Side-chain swaps in a nanobody against a bacterial lactoylglutathione lyase-like protein

The target, a lactoylglutathione lyase-like protein: MRLLTALLAAALIAGCASNERTAPMATVGLVKIPVTDLAKAAAFYRESLGLKEEFAVVEYGWAQYETGAVPLCLYVPGKGGGNGVPGHCDSVHLVVENAAAFHDEVAKRCKSPVGAVMKSDDGGVFFEIRDPDGNTIKVMQRGK

The starting nanobody, numbered sequentially rather than by an antibody scheme: EVQLVESGGGLVQAGGSLRLSCVASGINVDDVNMAWYRQPPGNERDWVATIIAHYIVYADSVKGRFTVSRDNAKNTLYLQMNSLEPEDTATYYCWDADRVIWGQGTLVTVSS

Predicted complex (target, then binder):
Amino acid sequence: MRLLTALLAAALIAGCASNERTAPMATVGLVKIPVTDLAKAAAFYRESLGLKEEFAVVEYGWAQYETGAVPLCLYVPGKGGGNGVPGHCDSVHLVVENAAAFHDEVAKRCKSPVGAVMKSDDGGVFFEIRDPDGNTIKVMQRGK
Amino acid sequence: EVQLVESGGGLVQAGGSLRLSCVASGINVDDVNMAWYRQPPGNERDWVATIIAHYIVYADSVKGRFTVSRDNAKNTLYLQMNSLEPEDTATYYCWDADRVIWGQGTLVTVSS
């Protein structure tokens, strides 16, 4: 419904919709990936994956990327951002319009291994890549 | 309960200056990761500046023109905007990363 869609944009700020589609009680505010060397990891996300870097503060151990409504962030454990284990994060999926084309661009920029483009039985197209700590990023083609 | 309230927006001539305020309650501005964002009319929200611990970083488009500061006695984050251009026209938002909250925004309009 057009009115509810507009109210959902406002309701993420203001909180309420008027029919069965109500604003969620909570939303995801950010996602964060534990890394050991912030400068090295930030270079991977900025240069290899081509994400738009908002900022990186190496001395603090935090970096932040423009990835739509929810920023993707990097943090160094033990500096206040969390206590995750670098290399063990596999929970982040990036969605792109054309996974094979994106794969080819990443492979040109990245010296580390880039996973092969895969197709699932239902026609989904995706590949995986690992950051410098071994965290896994799955890149998925937007479904229709 | 945490709140962020922006103020200080308005209409200003190109080349002019404005100072935006973000008054916090329920948190201490001295110990948080805070940022300014802006949303130009009809466009997506853009990052402007971040203050994290004692580090301050700016978007390239505002560097040298905008300055972030804190006033701990007033629990307020400021954005001093100088040499304003029509492209700076936007609703400006204060954001707190620790609580993942936004203020209501304050509109800045820069006329040529």

All structures and binding effects here came from computation, not measurement.

1. Once T50I was introduced, the predicted interaction with the target weakened sharply. The binder's T50, in CDR2, had rested against target F55, and the variant could not be placed reliably. Perhaps isoleucine was too bulky, or threonine's hydroxyl mattered. The starting design was kept.

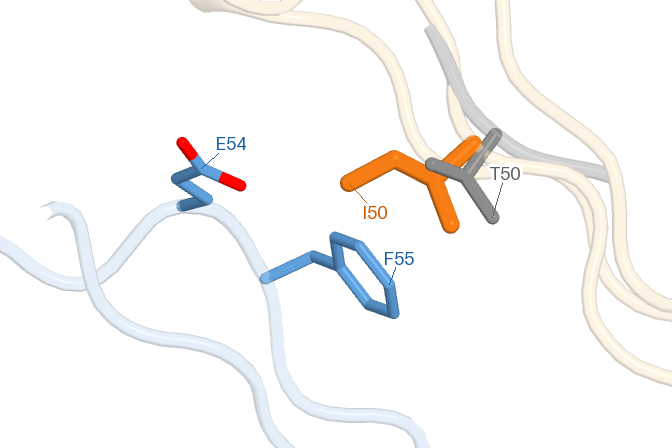
T50I laid onto the earlier pose near target E54 and F55, with the old side chain gray, the new one orange and target residues blue. Only one of the repeated predictions is pictured each time, with dashes for its possible hydrogen bonds; some don't hold up in repeat predictions, and the text doesn't count them.

2. When Y55D was introduced, the modelled complex was weaker, and the swap was dropped. This CDR2 tyrosine had lain against target V57, E59 and Y60. The new pose was uncertain, but aspartate plausibly gave up nonpolar contact while bringing negative charge near that glutamate.

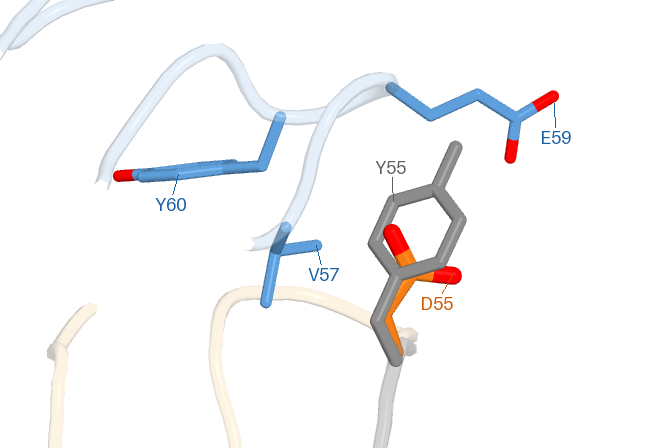
Y55D beside target V57, E59 and Y60.

3. For D30E, I52V and A53L together, predicted binding was far lower, and none was kept. In CDR2, I52 had touched target V57, Y60 and W62, and A53 had touched target Y60; D30 in CDR1 had no stable partner. With three swaps and no dependable pose, the cause stayed open.

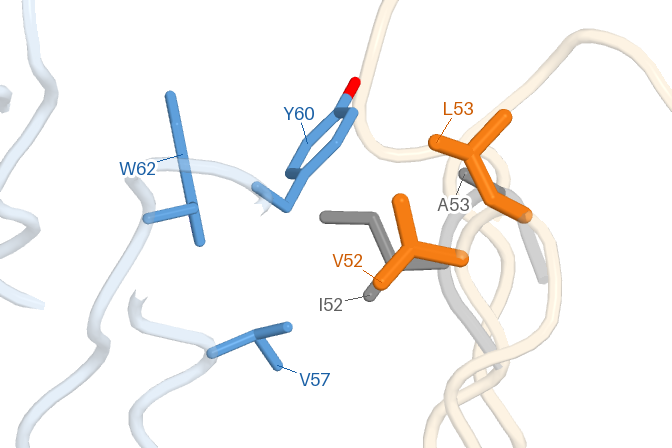
I52V and A53L with target V57, Y60 and W62.

4. Once A97I was introduced, the computed interaction strengthened, giving a new best design so far. Alanine at this CDR3 position had made no lasting contact, whereas isoleucine reached target W62 as the pose shifted. The larger side chain probably helped cover the tryptophan ring.

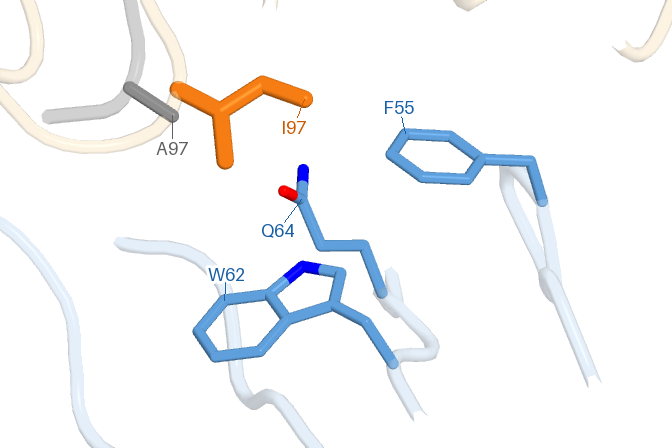
A97I with target F55, W62 and Q64.

5. When T50W, A53S and Y55E were introduced, the predicted complex was much weaker, and all were discarded. The old CDR2 residues had together met target F55, V57, E59 and Y60; the variant had no trustworthy pose. Crowding by tryptophan or repulsion between glutamates could have contributed.

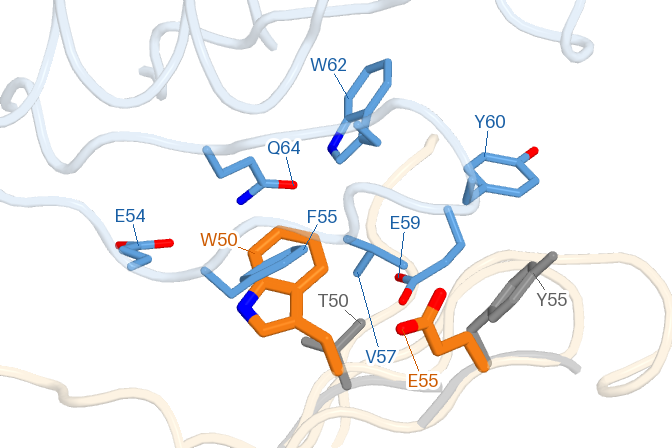
Y55E and T50W laid onto the earlier pose, with target E54, F55, V57, E59, Y60, W62 and Q64.

6. For A53E, predicted binding was about steady, so alanine stayed. Both side chains leaned on target Y60, suggesting that this CDR2 position had room for a longer, charged residue but gained little from it.

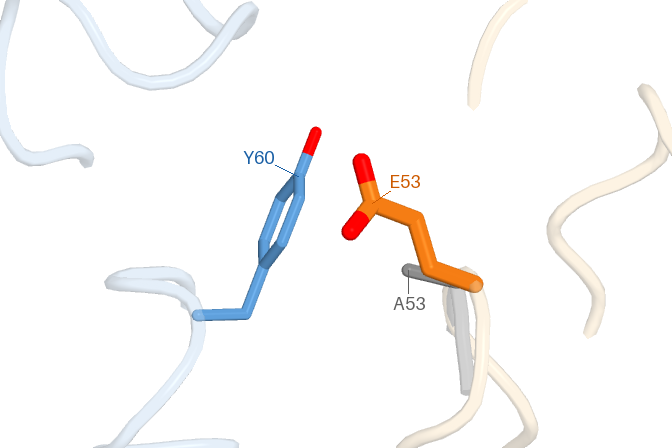
A53E beside target Y60.

7. Once I97R was introduced, the modelled interaction persisted essentially unaltered, and isoleucine was retained. Arginine kept the contact with target W62 and added target L30. Its long side chain may have substituted for isoleucine against the ring.

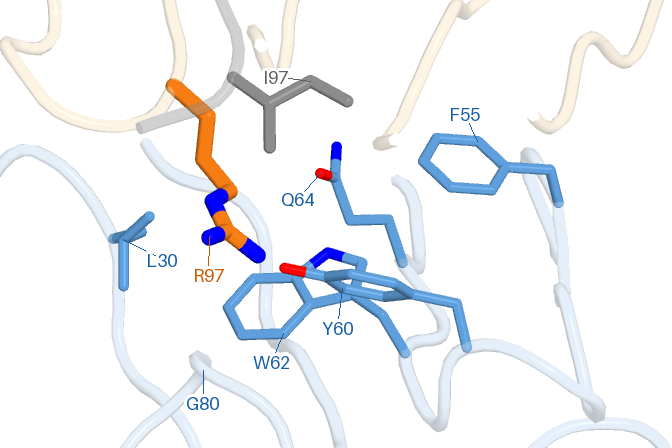
I97R with target L30, F55, Y60, W62, Q64 and G80.

8. When D98L was introduced, the predicted complex was tighter, and the swap was carried forward. The CDR3 aspartate had lacked a stable contact, while leucine settled against target L30. The pose shifted, and framework E44 no longer sat near the like charge of target E66. Both nonpolar burial and reduced repulsion may have helped.

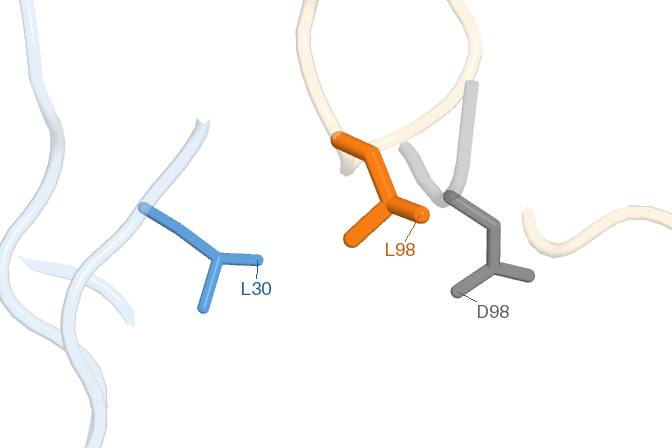
D98L beside target L30, with the old binder laid onto the new pose.

9. For I52V alone, computed binding was lower, so isoleucine stayed. Valine, one carbon smaller, still met target V57 and Y60 but no longer reached W62, which likely explained the loss.

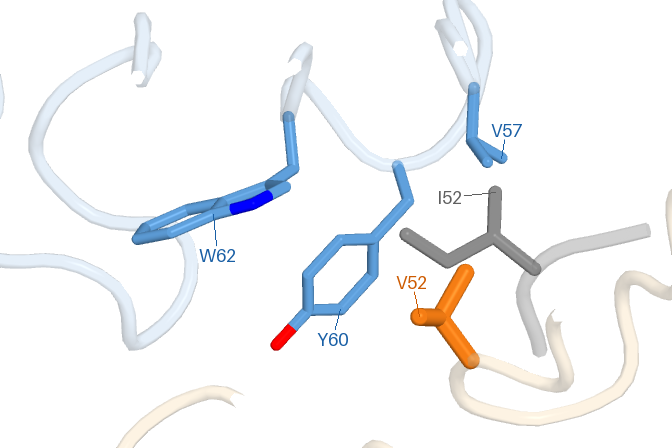
I52V with target V57, Y60 and W62.

10. Once N33L, I52V and A53R were introduced, the predicted interaction strengthened, and all three joined the best design so far. In CDR1, N33 had only grazed target Y60, whereas leucine lay against both Y60 and W62. Binder V52 kept only target Y60, which R53 also touched, as alanine had. In the shifted pose, framework Y37 regained a hydrogen bond to target Q64, binder V100 reached target L30, and binder V57 lost target V57. Leucine may have compensated for the shorter valine by covering target W62, though no variant isolated its effect.

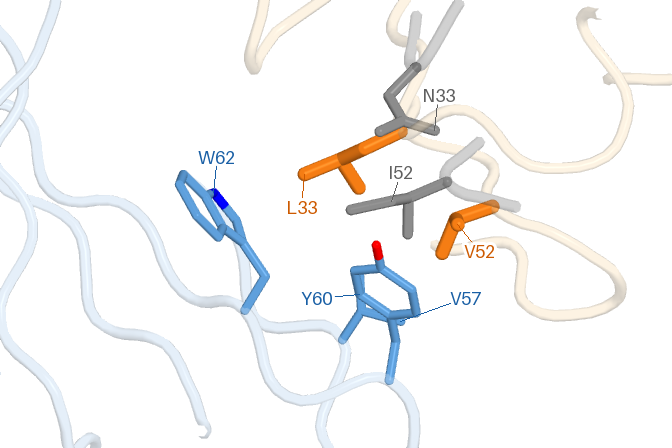
I52V and N33L with target V57, Y60 and W62.

11. When V29I, Y55L and I56T were introduced, the modelled complex was tighter, and all were kept. Binder L55 preserved tyrosine's packing against target V57, E59 and Y60 but lacked the hydrogen bond it had by then formed to E59. Binder positions 29 and 56, in CDR1 and CDR2, made no stable target contact before or after. The two chains' V57 residues met again, and binder E44 returned near target E66. These contacts did not clearly explain the gain.

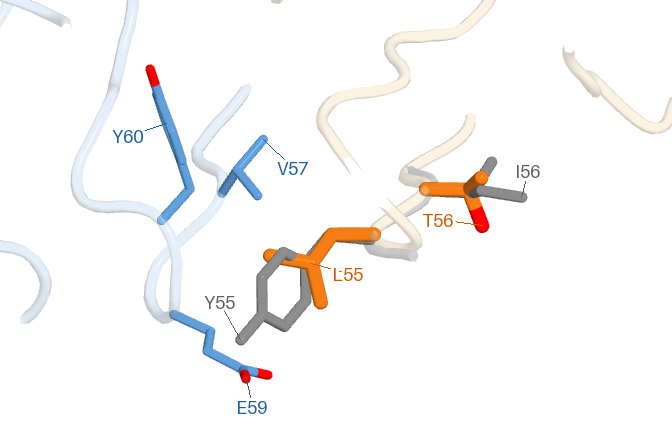
Y55L and I56T with target V57, E59 and Y60.

12. For L33H, R53L and L55I, predicted binding was much lower, and the set was dropped. Binder L33 had covered target W62, R53 had brushed target E59 and Y60, and L55 had pressed against those two and target V57. No reliable pose emerged. Histidine's polarity or isoleucine's different branching might have disturbed packing, but the three effects could not be separated.

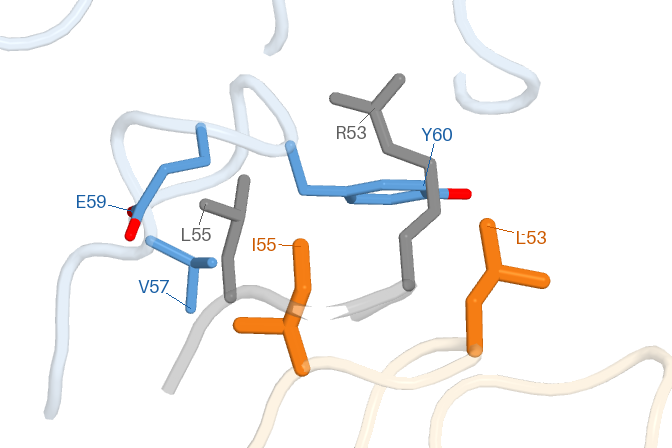
L55I and R53L with target V57, E59 and Y60.

13. Once T50G, R53P and L55F were introduced, the computed interaction weakened greatly, and none was retained. Glycine nearly lost threonine's contact with target F55, and phenylalanine lost target Y60, although proline now rested on it. Binder I97 also left target F55, while binder L33 and V52 gained target Y60 and V57, respectively. Uncovering target F55 was one plausible cause; glycine and proline could also have altered the CDR2 backbone.

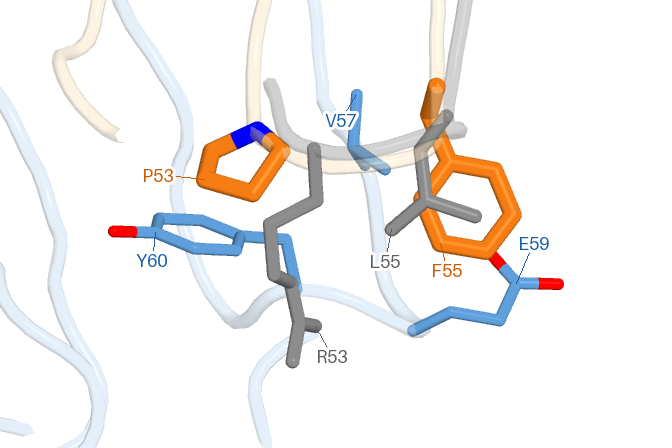
L55F and R53P with target V57, E59 and Y60.

14. When V100W was introduced, the predicted complex was weaker, so valine stayed. Either CDR3 residue touched target G29, so the large ring found no new partner. Binder I97 lost target F55, which perhaps outweighed any relief from binder E44 moving away from target E66.

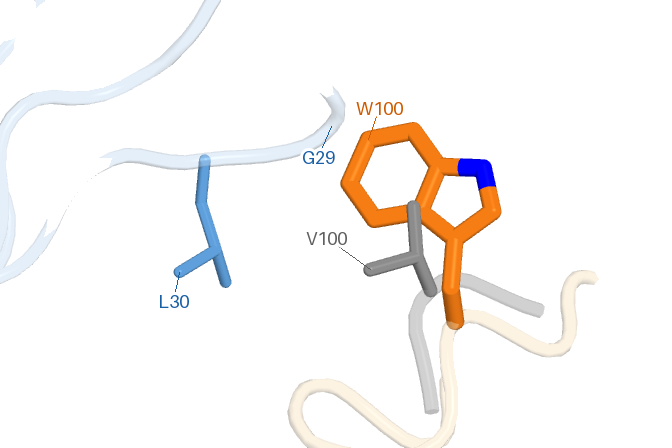
V100W with target G29 and L30.

15. For L55G, modelled binding was far lower, and leucine remained. Its packing against target V57, E59 and Y60 shrank to a glancing touch on E59. Binder L33 picked up target Y60, apparently too little to replace the missing side chain.

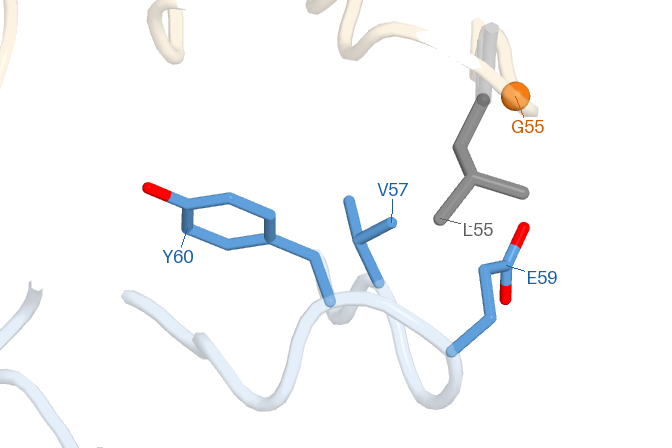
L55G with target V57, E59 and Y60.

The best design overall came from step 11 and carried V29I, N33L, I52V, A53R, Y55L, I56T, A97I and D98L. It was predicted to bind far better than the start, with a confidently modelled interface.

Its sequence: EVQLVESGGGLVQAGGSLRLSCVASGINIDDVLMAWYRQPPGNERDWVATIVRHLTVYADSVKGRFTVSRDNAKNTLYLQMNSLEPEDTATYYCWDILRVIWGQGTLVTVSS

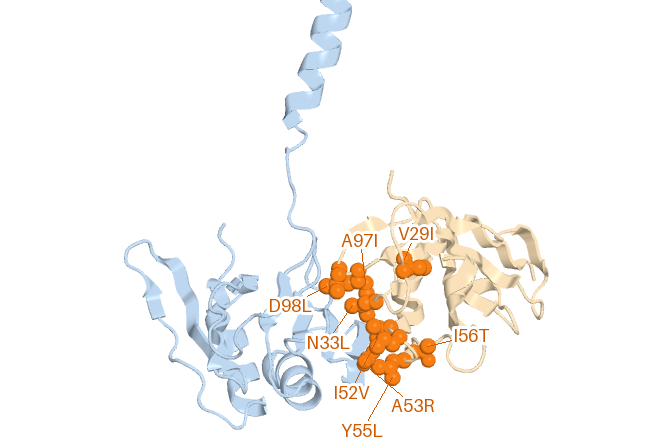
The whole final complex, with the target pale blue, the binder pale orange and side chains that differ from the start as orange spheres.

So what did this target want? The predictions favored medium-sized nonpolar side chains around its F55, V57, Y60 and W62. In the final binder, L33, I97 and L98 converged on target W62, although arginine had served about as well at 97. Binder V52 and L55 met target Y60, and binder W47, T50, V57 and I97 covered target F55. Framework Y37, never varied, supplied hydrogen bonds to target E54 and Q64, while binder position 53 accommodated either charge.

The predictions argued against glycine or aspartate at binder position 55, tryptophan at 100, and shortening 52 on its own. They also favored keeping threonine at 50: every variant that replaced it fared far worse, though only T50I tested that position alone.